Reading substitutions in a minibinder against a Paracoccus polyketide cyclase

The target is a polyketide cyclase from Paracoccus.

Target sequence: MSPEARLVRDFWQAMNANDWAGVAERYLAHDFTGLWPQSAEIIDGRDQFVAVNGAFPGQGGWQFEVITLLSEGEQVVSDTRVTQLDLQIVARVITFHRIRNGLIAQQTEFWPDPYPVPEWRSGLLATDPQAARF

Starting binder sequence: MDAIWANMSEREARNLARSWHEEIDEARREGSPISRLKAAAYEQVRRRARRYFGREYGLGEAFAPR

Modelled complex:
Amino acid sequence: MSPEARLVRDFWQAMNANDWAGVAERYLAHDFTGLWPQSAEIIDGRDQFVAVNGAFPGQGGWQFEVITLLSEGEQVVSDTRVTQLDLQIVARVITFHRIRNGLIAQQTEFWPDPYPVPEWRSGLLATDPQAARF
Amino acid sequence: MDAIWANMSEREARNLARSWHEEIDEARREGSPISRLKAAAYEQVRRRARRYFGREYGLGEAFAPR
Repeated sequence: MSPEARLVRDFWQAMNANDWAGVAERYLAHDFTGLWPQSAEIIDGRDQFVAVNGAFPGQGGWQFEVITLLSEGEQVVSDTRVTQLDLQIVARVITFHRIRNGLIAQQTEFWPDPYPVPEWRSGLLATDPQAARF
Repeated sequence: MDAIWANMSEREARNLARSWHEEIDEARREGSPISRLKAAAYEQVRRRARRYFGREYGLGEAFAPR
């Protein structure tokens, strides 16, 4: 496992403490930027990373499980399952990380949405929400 | 996804389209396998936005592939 991939795995593991300030200090560059293309939001710096994560309900209950990591040079892509079971939230985030000087300098996050079975193929395939892992 | 964009003005949607084209162009210039995957992720979001903002504001060309 590359140092860059290990850094990103450790970053997601550290997120499980829900200590956003501690994570930012240990893993993010001072000029960190986060991008959420789907909502057009920009996280400008460590303090905004802490603020936006701290604004979610259910603090202390957010869990992060890395499903897949790929790395090449200073770039890493992670597929991470994000849950808050008290709020009945199960999500995935696909994150593109750029590493600089042993810290995460940029993250671009895409959050896939579940969708209902389209009517034109309704009933064609079995559904199993537990096995179809979101 | 449509709920995310429902409060976005036409001006903001035009700025979004421009920003996404810049990110896609940068990722393509880098050319690495991960950069190409990132460009593909942006393209998926852009296709959905093209349908939405094409209907809402007539911005199909602003969100068209380049």

Every structure and outcome here is computed rather than measured, with each effect inferred by comparing predicted interfaces.

Problem. Binder I34, in helix 3, packs against target S71, E72, Q75, V76, V77 and F96. Is I34->Q predicted to bind better or worse than the parent sequence, which for now is the starting binder?

Solution. Far worse, with no reliable placement on the target. A polar amide is probably a poor replacement for a branched hydrocarbon beside the target's valines and phenylalanine. The parent sequence stays.

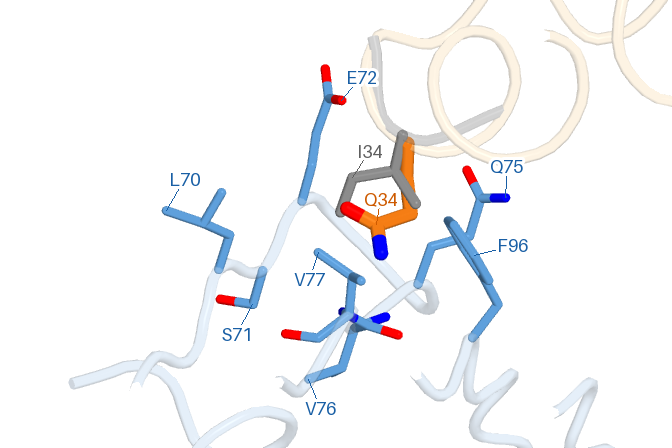
I34->Q is overlaid on the parent pose near target E72, V77 and F96, with the old side chain gray, the new one orange and target residues blue. Each close-up shows one of several predicted models, with close polar atoms joined by dashes; the description keeps to bonds found in a majority of the models.

Problem. Binder S35 hydrogen-bonds to target Q75, and binder Y42 rests on target P37, T108 and F110. In what direction, if any, would S35->N with Y42->W move predicted binding?

Solution. Sharply downward, and the pair is dropped. The model finds no convincing arrangement. Both side chains grow, which could disturb a short hydrogen bond or crowd the tyrosine's site, but their effects cannot be separated.

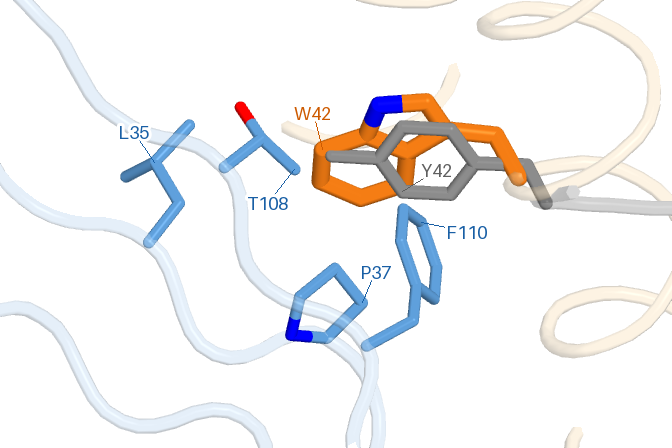
Y42->W is shown with target L35, P37, T108 and F110.

Problem. Binder A41, in helix 3, touches target F96 and F110. Is the A41->E candidate expected to hold the target more tightly?

Solution. Seemingly not; its predicted grip loosens greatly, and its position becomes uncertain. A carboxylate pressed against aromatic rings would give up water without gaining a polar partner, which likely explains the loss. A41 stays.

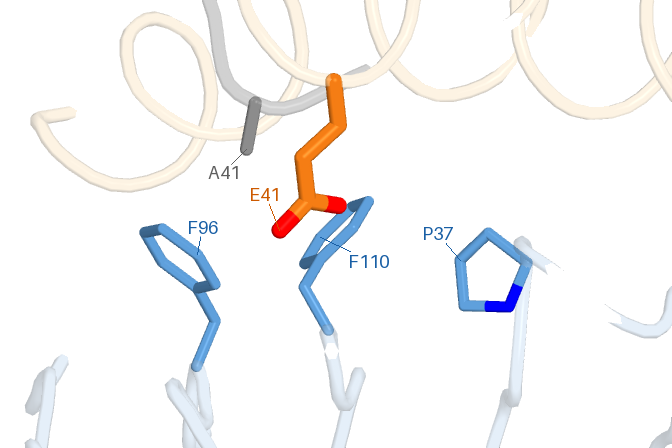
A41->E is overlaid on the parent pose beside target P37, F96 and F110.

Problem. Binder E30, in helix 2, forms a salt bridge with target R98, while binder S35 bonds to target Q75. Consider E30->A with S35->Q. Does this raise, lower or preserve predicted binding?

Solution. It lowers it greatly, leaving no dependable model of the complex, so neither is kept. Alanine cannot make the salt bridge, and glutamine may be too long for serine's bond. Either or both could be responsible.

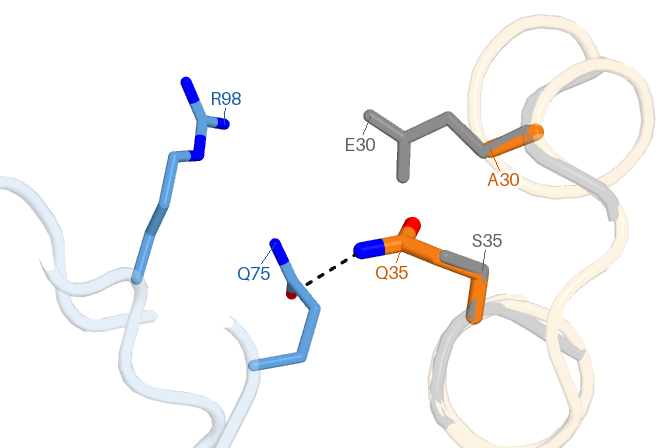
E30->A and S35->Q are shown with target Q75 and R98.

Problem. Binder I34 lies against the target patch around V77 and F96. State whether I34->A is favourable or unfavourable for modelled binding.

Solution. Strongly unfavourable, and the candidate has no trustworthy docking. Alanine is nonpolar but small, so avoiding polarity is apparently not enough: the site also seems to need filling. I34 stays.

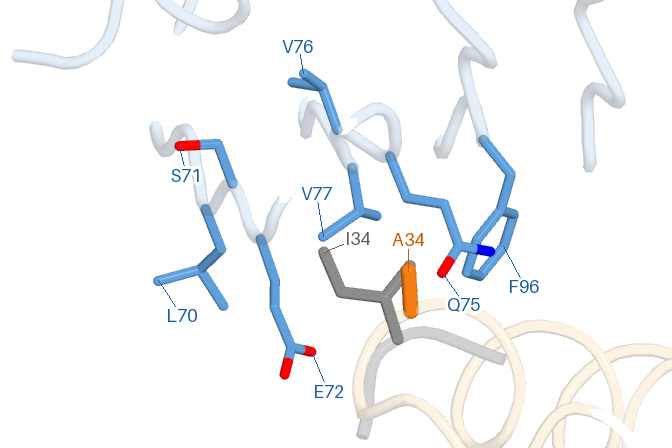
I34->A is overlaid on the parent pose among target S71, E72, Q75, V76, V77 and F96.

Problem. Binder I34 covers target strand residues that include V76, V77 and F96. Is predicted binding enhanced by I34->M?

Solution. No, it is diminished, and the substitution is dropped. The binder adopts a different pose, with M34 against target W36, F56 and W111. Methionine is hydrophobic but unbranched and flexible, so the original site may depend on isoleucine's shape.

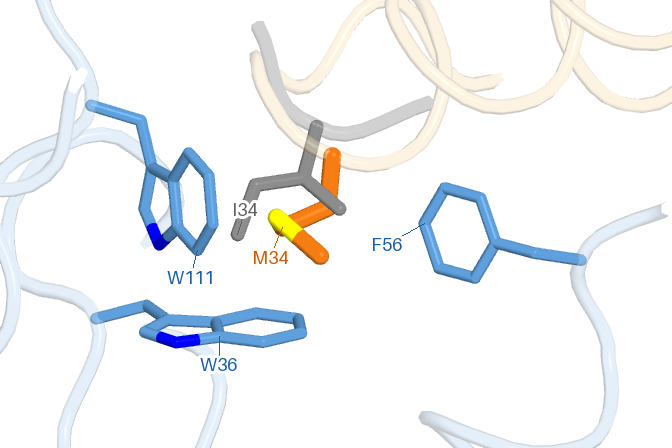
I34->M is shown with target W36, F56 and W111, with the parent overlaid on the candidate's pose.

Problem. Binder E30 pairs with target R98, and binder Y42 contacts target P37, T108 and F110. Is a candidate with E30->D and Y42->M predicted to bind better or worse?

Solution. Far worse, with no credible binding geometry. Aspartate keeps the charge but shortens the reach, while methionine gives up the ring and its hydroxyl. The blame cannot be divided, and the parent sequence is unchanged.

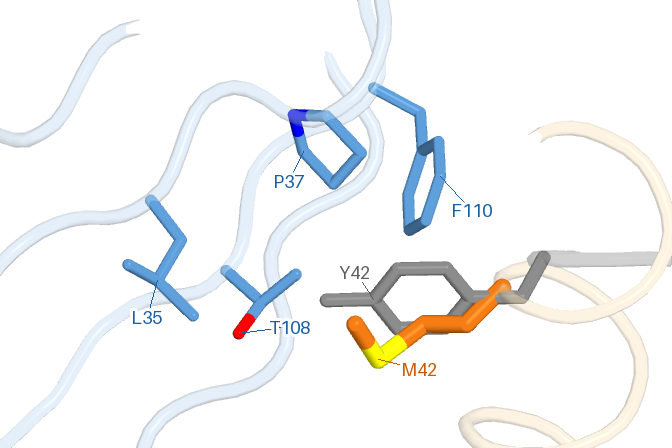
Y42->M is shown with target L35, P37, T108 and F110.

Problem. Binder M8, in a loop, has no lasting target contact, and binder L16, in helix 2, touches target A40. Which way, if any, would M8->F with L16->M move predicted binding?

Solution. Upward. F8 now reaches target A40, and M16 keeps its contact there. Fuller nonpolar cover of that alanine is a plausible reason, though neither substitution is tested alone. This candidate becomes the parent sequence.

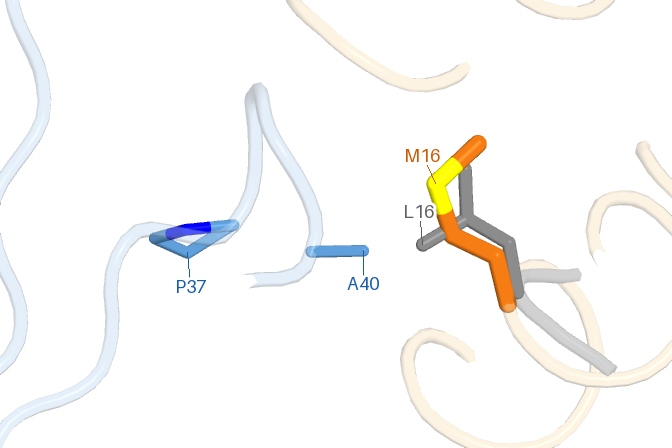
L16->M is shown with target P37 and A40.

Problem. Binder A41 offers only a methyl group to target F96 and F110. Is A41->M expected to give a tighter hold?

Solution. Seemingly yes; the predicted hold tightens. M41 keeps both phenylalanine contacts and extends to target I94. Given the result with glutamate, the site appears to welcome extra length when it is nonpolar. M41 joins the parent sequence.

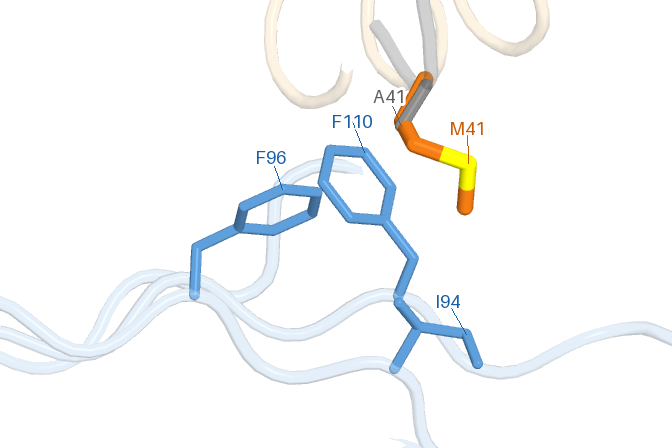
A41->M is shown with target I94, F96 and F110.

Problem. Binder V45, in helix 3, sits against target Q38 and F110. Consider V45->E. Does it raise, lower or preserve predicted binding?

Solution. It raises it. E45 retains both contacts and adds a hydrogen bond to target Q38. Elsewhere, binder M1, F8 and L37 pick up contact with target D113, S39 and V77, respectively. Glutamate probably suits this spot because its carbon stem can lie on the ring while its tip finds a polar partner. E45 is carried forward.

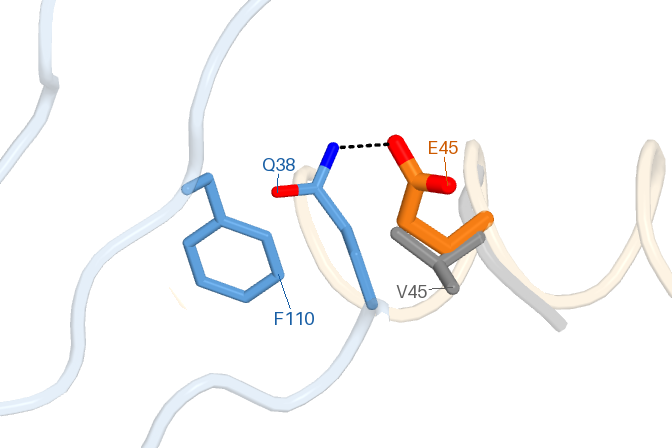
V45->E is shown with target Q38 and F110.

Problem. In the updated parent sequence, I34 still occupies the site by target E72, V77 and F96. State whether I34->E is favourable or unfavourable in the prediction.

Solution. Very unfavourable, with no well-supported pose. It would put a charge against nonpolar side chains and near the like-charged target E72. Together with glutamine, alanine and methionine, this suggests a need for both hydrophobicity and close fit. I34 stays.

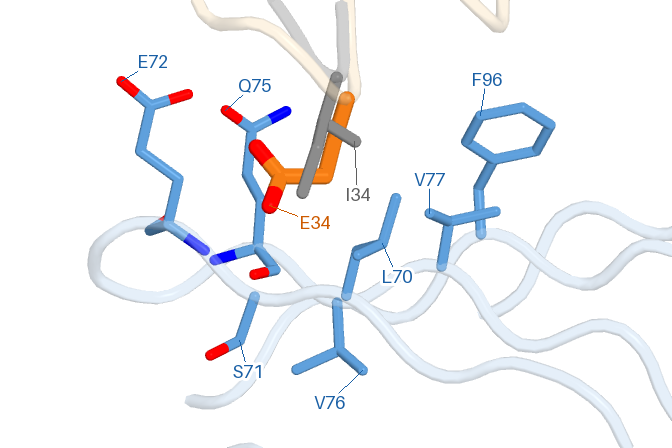
I34->E is overlaid on the parent pose near target E72, V76, V77 and F96.

Problem. Binder W5, in helix 1, hydrogen-bonds to the backbone of target Q38. Is computed binding enhanced by W5->H?

Solution. No, it is diminished. H5 makes no persistent contact. Binder M1 also loses its packing on target Q38 and a backbone hydrogen bond to target D113, and binder M16 leaves target A40. The smaller ring probably cannot reach as far, unsettling this end of the binder. W5 stays.

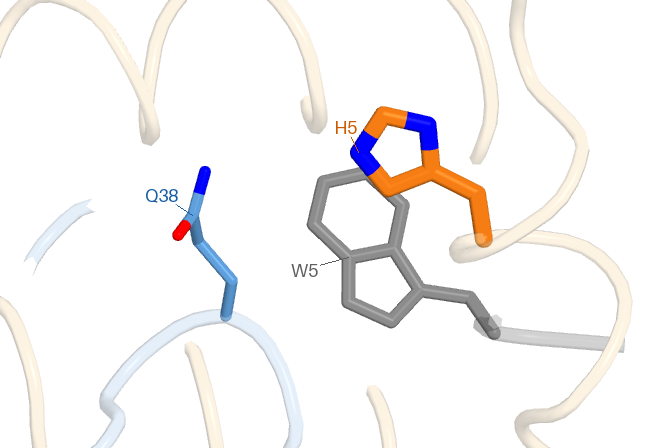
W5->H is shown with target Q38.

Problem. Binder H21, in helix 2, and R51, in helix 3, make no regular contact with the target. Is H21->N with R51->E predicted to bind better or worse?

Solution. Neither; it is about the same. The new residues also stay clear of the target, which likely explains why even a charge reversal matters little. The pair is not adopted.

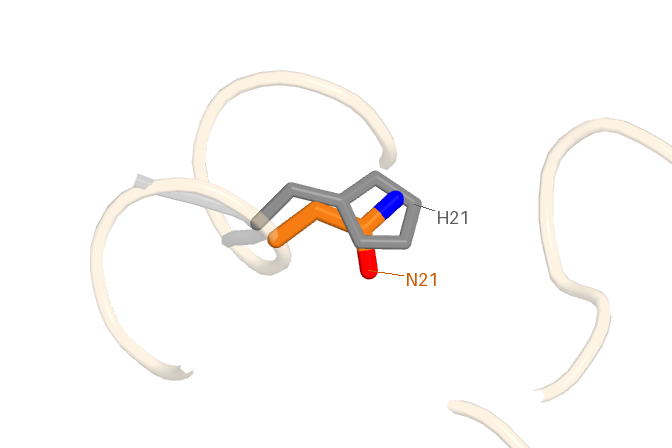
H21->N is shown, with no target residue near enough to draw.

Problem. Binder M41 contacts target I94, F96 and F110, while binder E45 bonds to target Q38 and touches F110. In what direction, if any, would M41->H with E45->V move predicted binding?

Solution. Steeply downward. H41 keeps the phenylalanines but misses I94, and V45 packs without the hydrogen bond. Binder M1 loses target D113, and binder F8 loses target S39. Restoring valine undoes an earlier gain, and a polar ring at 41 probably adds to the cost. M41 and E45 stay.

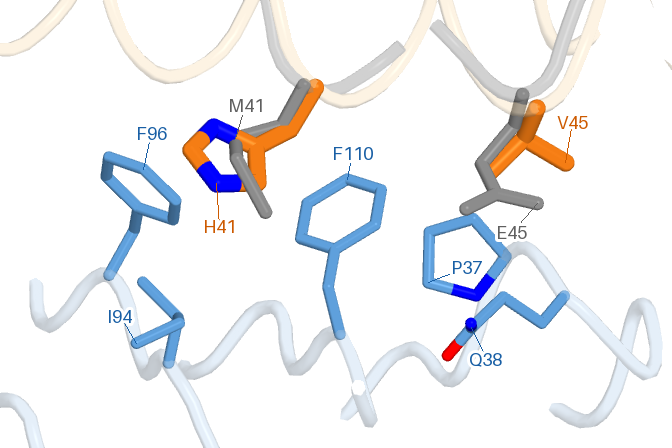
M41->H and E45->V are shown with target P37, Q38, I94, F96 and F110.

Problem. Binder Y42 lies on target P37, T108 and F110. Is the Y42->F candidate expected to hold on more tightly?

Solution. Seemingly not; its predicted grip loosens. F42 touches the same residues, although binder M1 loses its backbone hydrogen bond to target D113. The hydroxyl appears to matter, but the local contacts do not show why. Y42 stays.

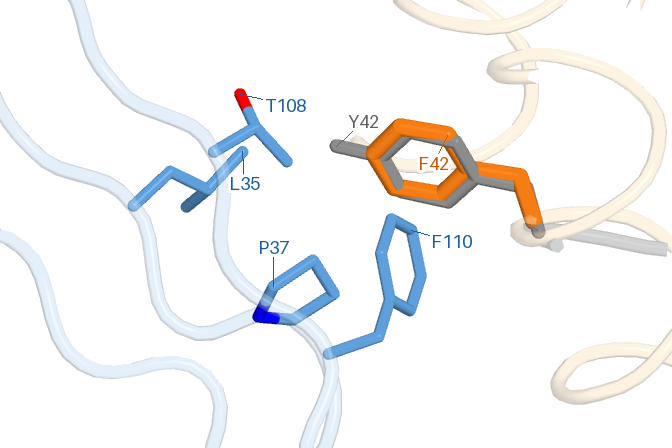
Y42->F is shown with target L35, P37, T108 and F110.

Problem. Binder P33, at the start of helix 3, leans on target E72. Consider P33->R. Does it raise, lower or preserve predicted binding?

Solution. It preserves it. R33 forms a salt bridge and a backbone hydrogen bond with target E72, binder I34 adds its own backbone bond there, and binder I4 meets target Q38. These additions bring no clear gain, perhaps because water competes for the polar groups or proline's rigidity is lost. P33 is retained.

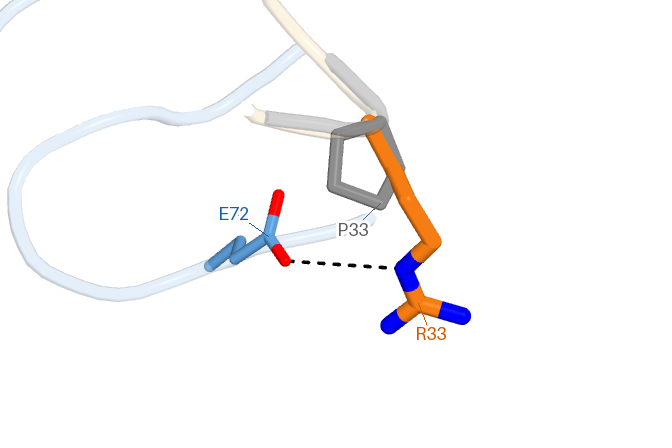
P33->R is shown with target E72.

Problem. Binder E56, in helix 3, has no consistent target contact. State whether E56->V is favourable or unfavourable for modelled binding.

Solution. Neither; it looks neutral. V56 also stays off the target, and the loss of packing between binder M1 and target D113 has no evident cost. The position is probably too remote to matter much, and E56 is retained.

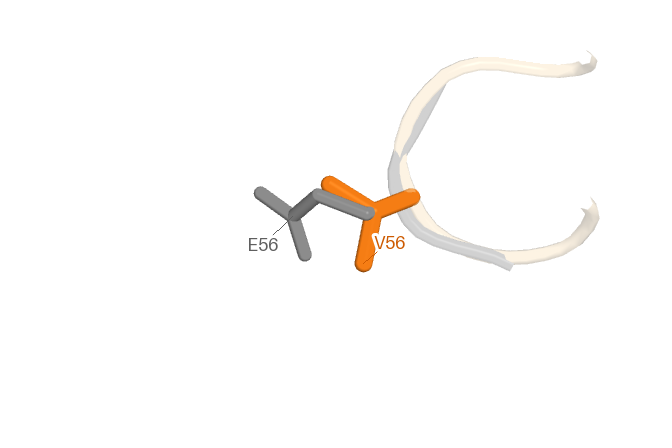
E56->V is shown, with no target residue near enough to draw.

The best design overall carries M8->F, L16->M, A41->M and V45->E. It is predicted to bind far better than the starting binder, with a confidently modelled interface.

Final binder sequence: MDAIWANFSEREARNMARSWHEEIDEARREGSPISRLKAAMYEQERRRARRYFGREYGLGEAFAPR

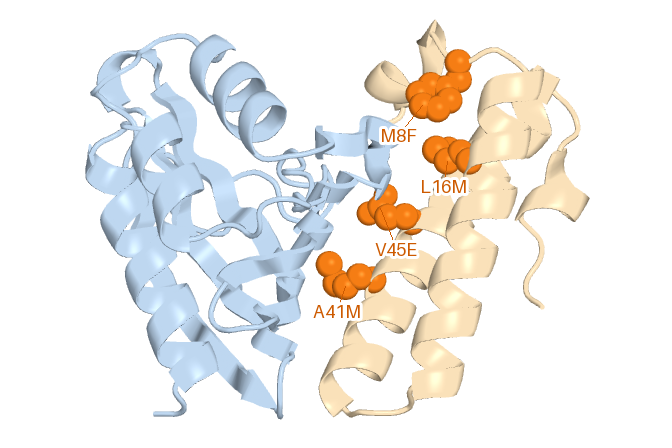
The whole final complex is shown with the target pale blue, the binder pale orange and the side chains that differ from the start as orange spheres.

The predictions favor a binder whose helix 3 lays well-fitted nonpolar side chains across the target's strands. They favor isoleucine at binder 34 against target V77 and F96, methionine at 41 reaching target I94, F96 and F110, and tyrosine at 42 against target P37, T108 and F110. At binder 45, glutamate is preferred to valine, apparently because it both packs and bonds to target Q38.

Around this core, the predictions favor tryptophan at binder 5 for the backbone of target Q38, and F8 with M16 over target A40. Binder E30 and S35, which meet target R98 and Q75, are sensible to keep, although they are only changed alongside other residues. Binder positions 21, 33, 51 and 56 tolerate the substitutions tried. The changes to avoid are polar or charged side chains at 34 and 41, a smaller or unbranched residue at 34, a smaller ring at 5, and removal of the hydroxyl at 42.